Student: The target is a bacterial cephalosporin hydroxylase: MIQCGALNYTYRGVPMIKNPFDFALYPMLIWSVKPRTLIEIGSKEGGSALWFADLMQSFGIDGHVYSVDIVRVTEYAHDRVTFIEGDGRNLGATFSADFLRNVPRPLLVIEDADQEYETSIAVLRFFRDHLRNGEYHVVEDGIISDLTQAPNCNSGPHRAIKEFLHAYPGEYEIDADYCDLFGYNATWCSNGFLRRVSEA

The starting minibinder is: GEIVAGGYTREFVEAQIKEYQALDDQAYKITADLEKKGIDQNDPEVVNKYKKADRIEDFANYKIRQFKKLLRR

Computed backbone of the complex, before any changes:
């Protein structure tokens, strides 16, 4: 039952569901990218937003986390976190183009909303207009297709990544330094560490 | 020609990327066609065809990114 620990983990007393490899990968990514702005789509209880903000702060990164969910987190506060009510399938209603143009860079986008294809593809397409070369879009839960015998969530984030990369060839690369560090498909973010390599 | 990481020529590595890209393209056509038609979860022949092609596509992309790493160094 490899997932038992991941389903019971808490950060600062707040639930945070991630596998152990992802706990190692995110600090590596954040240290390397040094994001001044991190946008998370899918706050759940808020644990990961707090964790990312604490990591950035401890690494000396003067950055801020915006964490979006259809149910806004109100129980917890952090000076470097803003929790926002929003819909991953309609992020233009949440973030204006002017806001995204003017956020401090680098920008890091992490999507962990609902494991649905429709959400992941919408978030990918939205941030395609805003990410610059060298910035990352992380799509979580691509492993869902590998953990089950039958397709679920309309083939979920795994399908969204494949269709997106085929629709926009040459704009992003799947970054092997993160996706494959612990072995083929060890991370739950299967194929999901996407680096922008050519802007639209 | 130029020797890249792993002791391969650049030409060999680029040829491998092209071969796996063609494999990925072939597998993607199968998965995309089945997704466009709608995948009947109760038809094991369709589900197995999808899963097989999806695994081939994933493996091809894995090989492509491993070979691309050799060209960066």

Where do they meet?

Tutor: Two binder helices and their connecting loop cover helices and loops of the target, including a basic patch at Arg159 and Lys162 and an acidic one at Asp177 and Asp180. Residues we discuss numbered above 140 are the target's; the rest are the binder's. All structures and binding outcomes here are computational estimates, not measurements.

Student: Taking the best design so far as the baseline, what does glutamine in place of Arg55 do?

Tutor: It is predicted to be helpful, and becomes the baseline. Both side chains, on the second helix, only graze target Tyr184. Glu35 gains packing against Ser155, but the contacts offer no clear explanation.

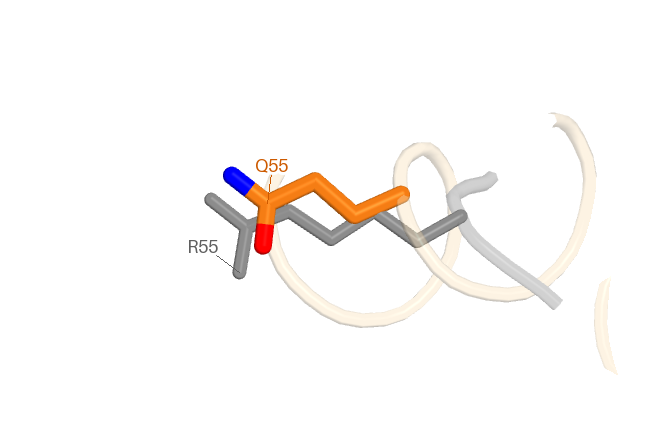
Glutamine replaces Arg55, with old side chains gray, new ones orange and target residues blue, though none is near enough to appear here. Dashes in these pictures mark polar contacts in a single prediction; the text goes by what most predictions agree on, which may be fewer bonds.

Student: And glutamate in place of Gln26?

Tutor: That is predicted to be harmful, with no reliable binding arrangement. Gln26, on the first helix, has no consistent target contact, so the cause is unclear.

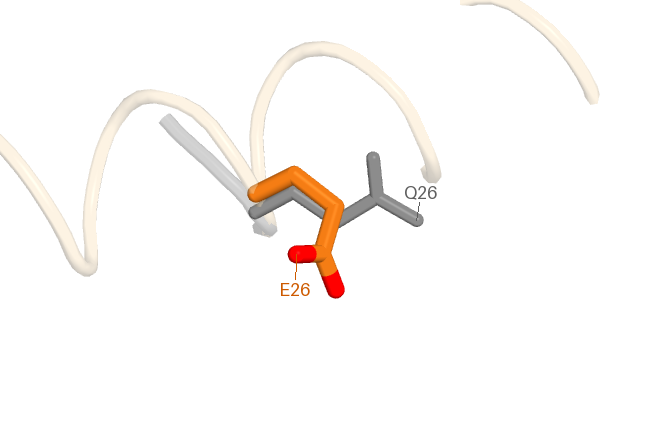
Glutamate replaces Gln26, with no target residue nearby.

Student: What about histidine in place of Tyr28, with asparagine in place of Gln66?

Tutor: The pair is predicted to be very harmful, leaving the placement uncertain. Tyr28 lies against target Lys162 and His166, while Gln66 hydrogen-bonds to Asp180. Smaller side chains may fall short at either spot.

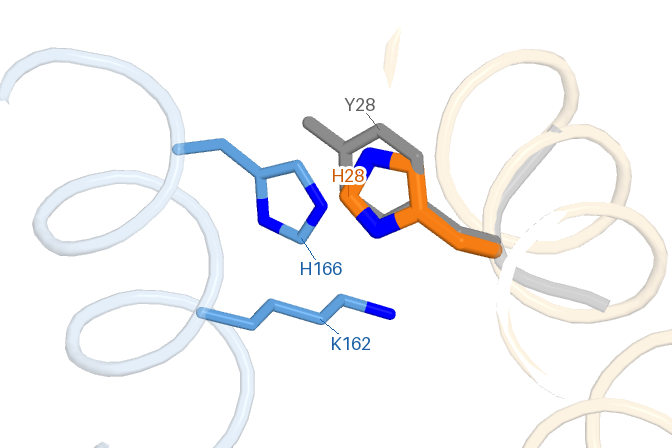
Histidine replaces Tyr28 near target Lys162 and His166, overlaid on the baseline pose.

Student: Proline in place of Glu57 and arginine in place of Tyr62?

Tutor: Very harmful, by prediction, with no dependable pose. Glu57 forms a salt bridge with target Lys162, and Tyr62 rests on Asp180 and Tyr184. Proline may disrupt the second helix, and arginine removes an aromatic ring; either could be responsible.

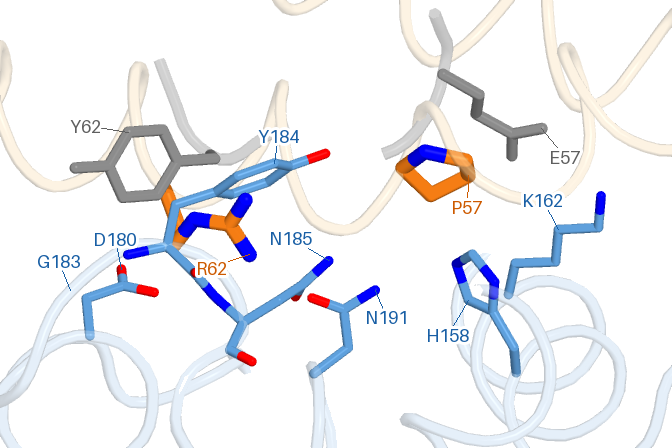
Proline at 57 and arginine at 62 are overlaid on the baseline pose near target Lys162, Asp180 and Tyr184.

Student: How does alanine in place of Glu35 fare?

Tutor: It is predicted to be harmful. From the first helix, Glu35 makes salt bridges with target Arg159 and Lys162, despite the like charge of nearby Glu163. Alanine hardly reaches Arg159 or Glu163. Asp54 picks up a bridge to Lys162, apparently without making up the loss.

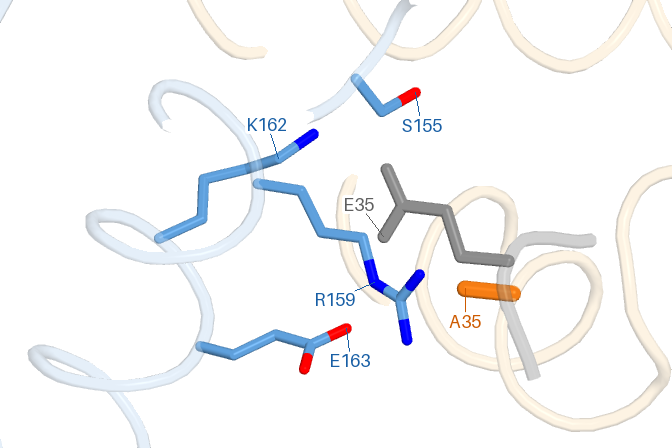
Alanine replaces Glu35 near target Arg159, Lys162 and Glu163.

Student: Suppose we have proline in place of Glu35 and arginine in place of Glu57.

Tutor: That mutant is predicted to be very harmful and has no trustworthy pose. Both acids that pair with target Lys162 disappear. Arginine could repel that lysine, and proline could distort the first helix.

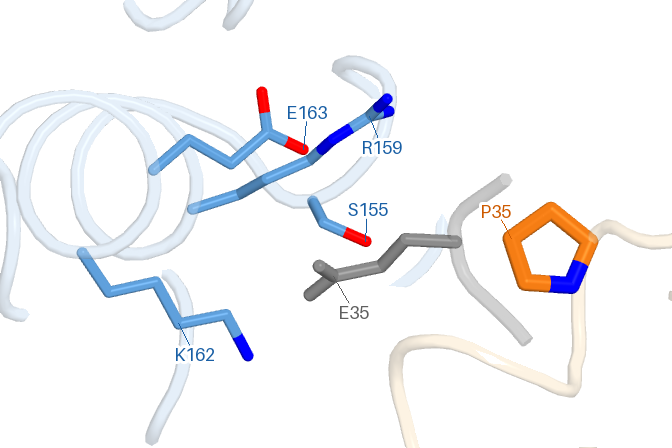
Proline replaces Glu35 near target Arg159 and Lys162, overlaid on the baseline pose.

Student: And tyrosine in place of Glu57, with asparagine in place of Arg65?

Tutor: Together they are predicted to be very harmful, with the binder's position unresolved. Arg65 lies across target Ile174 and Ala176, forms a salt bridge with Asp180 and hydrogen-bonds to Asn191. Short, neutral asparagine probably cannot do all that, though the tyrosine may also contribute.

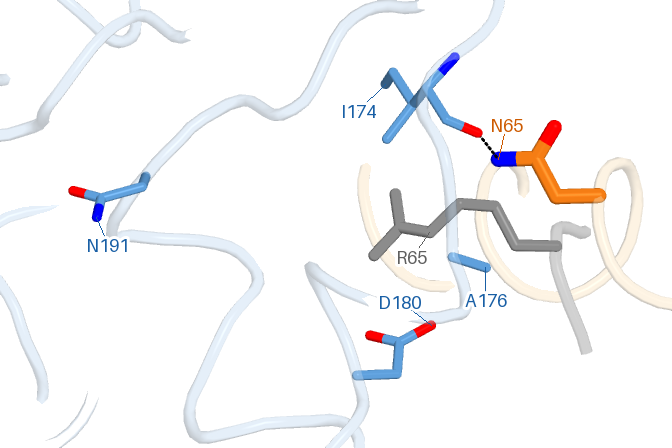
Asparagine replaces Arg65 near target Ile174, Ala176, Asp180 and Asn191.

Student: What about proline in place of Gln41 and leucine in place of Phe59?

Tutor: The prediction is harmful. In the loop, proline loses Gln41's contact with target Pro151. Leucine keeps Phe59's packing and backbone hydrogen bond with Tyr184. That hints at the loop as the cause, without isolating it.

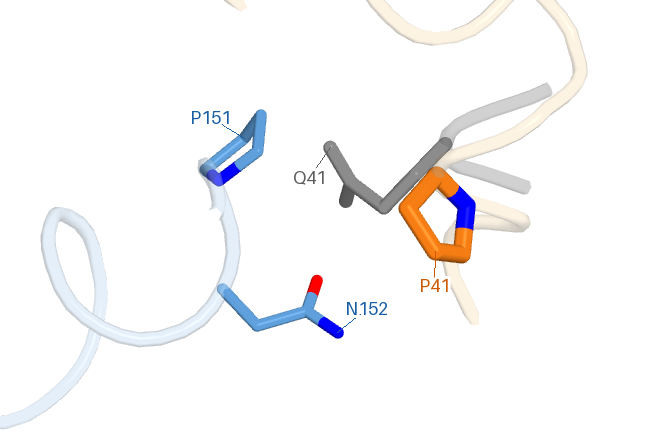
Proline replaces Gln41 near target Pro151 and Asn152.

Student: Aspartate in place of Glu35, with tyrosine in place of Asp58?

Tutor: This pair is predicted to be helpful and is carried forward. Asp35 keeps the bridge to target Arg159, loses the one to Lys162 and hydrogen-bonds to Asn154. Asp58 hydrogen-bonds to Tyr184, Asn185 and Asn191, but sits near negative Asp146. Tyrosine removes that likely repulsion, packs against His158, Tyr184 and Ser190, and hydrogen-bonds to the Gly142 backbone. The binder also shifts, bringing Ile39 onto Cys153 and Asn154. Neither substitution can claim the credit alone.

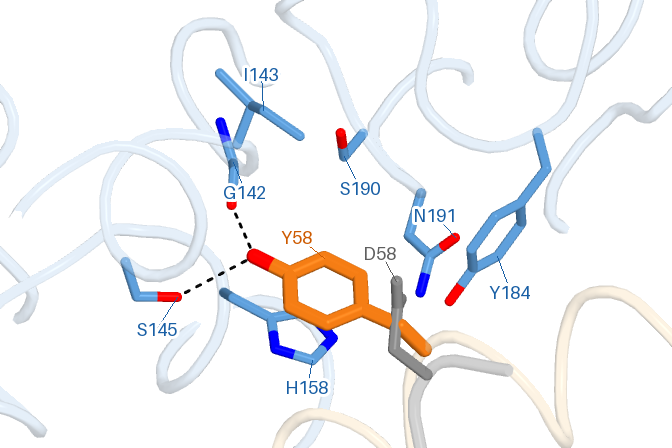
Tyrosine replaces Asp58 among target Gly142, His158, Tyr184 and Ser190.

Student: What happens with alanine in place of Gln41 and proline in place of Glu57?

Tutor: They are predicted to be very harmful, and no convincing pose emerges. Gln41 now touches target Asn152 and hydrogen-bonds to Asn154 and the Cys153 backbone. Alanine's side chain cannot make those bonds, and proline again threatens the helix.

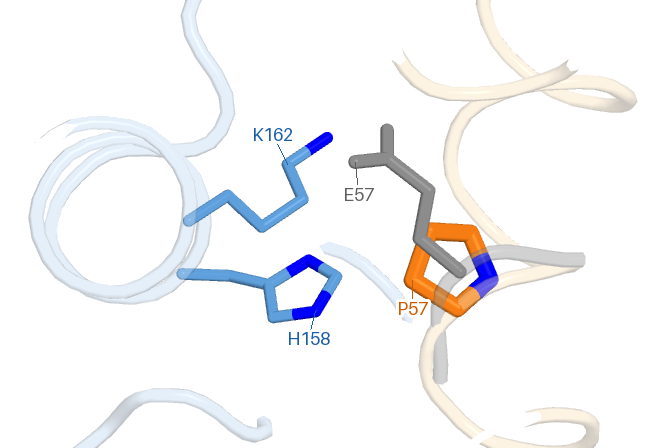
Proline replaces Glu57 near target His158 and Lys162.

Student: And lysine in place of Tyr62?

Tutor: Even alone, it is predicted to be very harmful. Lysine gains a salt bridge with target Asp180 and touches Ala176, but gives up the ring's packing on Asp180 and Tyr184. The binder shifts, and Asp35 loses its bonds to Asn154 and Arg159. The ring seems to seat the binder better than an added charge does.

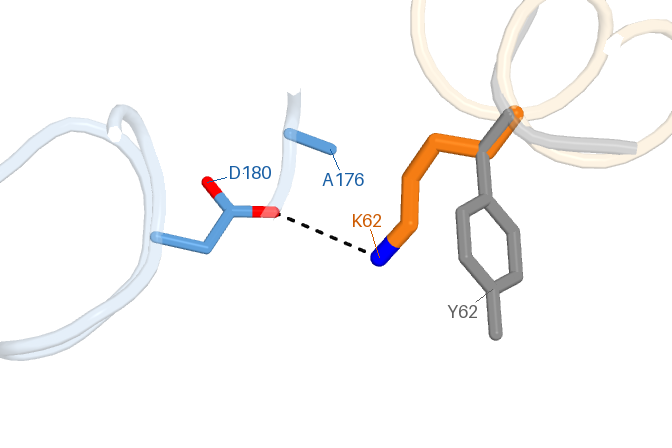
Lysine replaces Tyr62 near target Ala176 and Asp180, with the old binder overlaid on the new pose.

Student: Arginine in place of Lys51, with proline in place of Tyr58?

Tutor: The predicted effect is very harmful. Arginine touches target Cys153 just as lysine does. Proline retains only His158 from Tyr58's contacts and may bend the helix, making it the likelier cause.

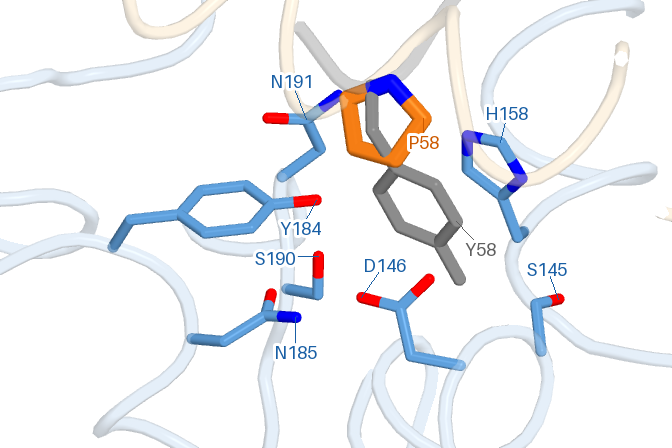
Proline replaces Tyr58 near target His158, Tyr184 and Ser190.

Student: How about phenylalanine in place of Tyr50 and isoleucine in place of Arg72?

Tutor: This mutant is predicted to be very harmful, with no reliable placement. Tyr50 rests on target Cys153 and Asn154, while Arg72 pairs with Asp177. Losing the hydroxyl, the charge or both could matter.

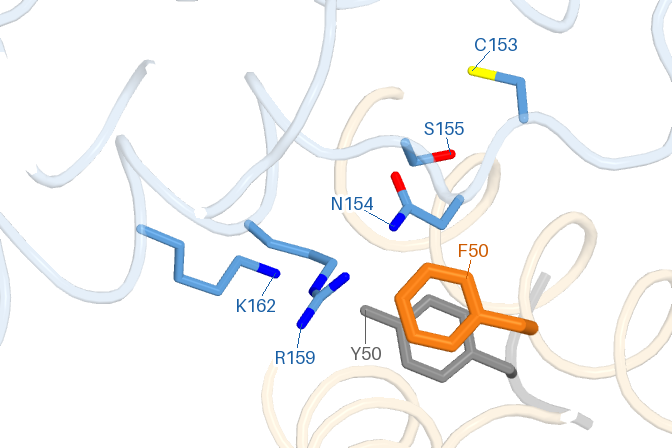
Phenylalanine replaces Tyr50 near target Cys153 and Asn154.

Student: Methionine in place of Glu57, with serine in place of Asn61?

Tutor: These are predicted to be helpful, and both join the baseline. Methionine still lies against target Lys162, so Glu57's salt bridge appears dispensable here. Asn61 packs on Ile174, whereas serine only brushes it and Asn191. Tyr58 gains packing on Gly142, perhaps settling more snugly, but the substitutions' separate effects are unknown.

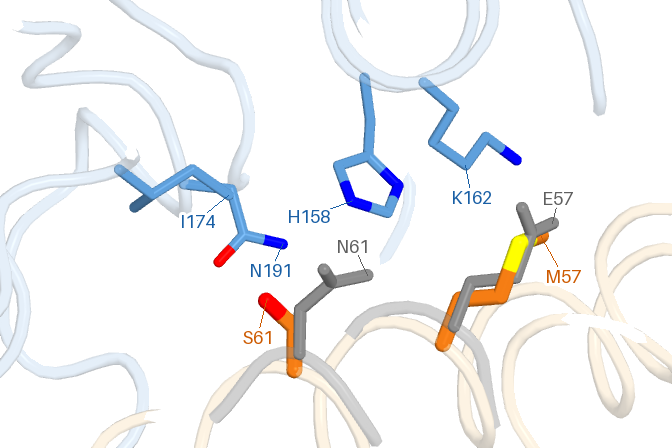
Methionine at 57 and serine at 61 appear with target His158, Lys162, Ile174 and Asn191.

Student: On this baseline, what does glutamate in place of Gln26 do?

Tutor: Here it is predicted to be harmless, with about the same result, and the baseline stays. Neither residue consistently contacts the target, though Tyr58 loses its packing on Gly142. Its earlier cost suggests that the rest of the design matters.

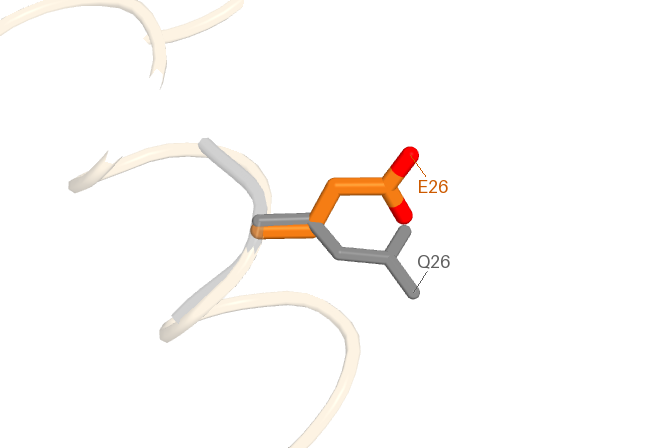
Glutamate replaces Gln26, again with no target residue nearby.

Student: And tryptophan in place of Gln66?

Tutor: Harmless too, by prediction, but with no gain, so Gln66 stays. Tryptophan loses the hydrogen bond to target Asp180 and finds no lasting contact, suggesting that bond contributes little.

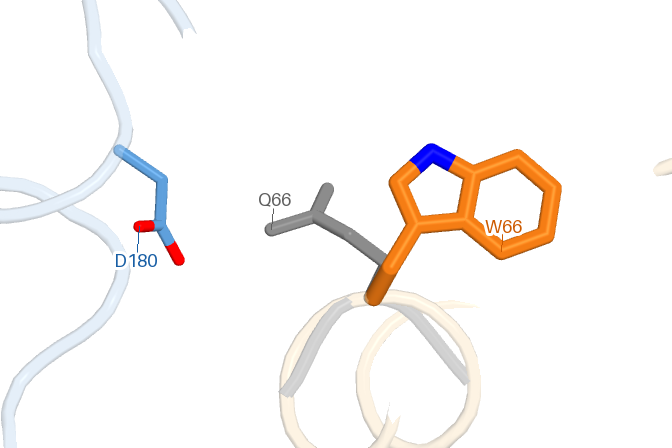
Tryptophan replaces Gln66 near target Asp180.

Student: Which design comes out best overall?

Tutor: The one carrying Asp35, Gln55, Met57, Tyr58 and Ser61. It is predicted to be far better than the start, with a confidently modelled interface: GEIVAGGYTREFVEAQIKEYQALDDQAYKITADLDKKGIDQNDPEVVNKYKKADQIMYFASYKIRQFKKLLRR

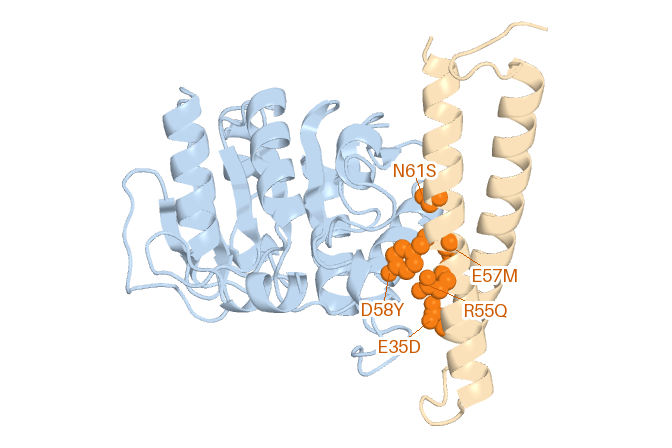
The final complex shows the target in pale blue, the binder in pale orange and the changed side chains as orange spheres.

Student: So what does this target want from a binder?

Tutor: The predictions favor aromatic packing around target Tyr184, from Tyr62 and from Tyr58, which also reaches Gly142 and His158. They favor an acid at 35 facing Arg159 and neutral glutamine at 55, which now hydrogen-bonds to Asp146. Methionine can serve at 57 against Lys162, alongside a small serine at 61.

The favored design also keeps Arg65 and Arg72 opposite Asp180 and Asp177, Tyr28 against His166, and Ile39, Gln41 and Tyr50 around Cys153 and Asn154, though none of these is tested alone. Position 66 looks tolerant.

The predictions argue against stripping position 35 down to alanine or trading Tyr62's ring for a positive charge. Every mutant with a new helical proline also fares much worse, although each carries another substitution.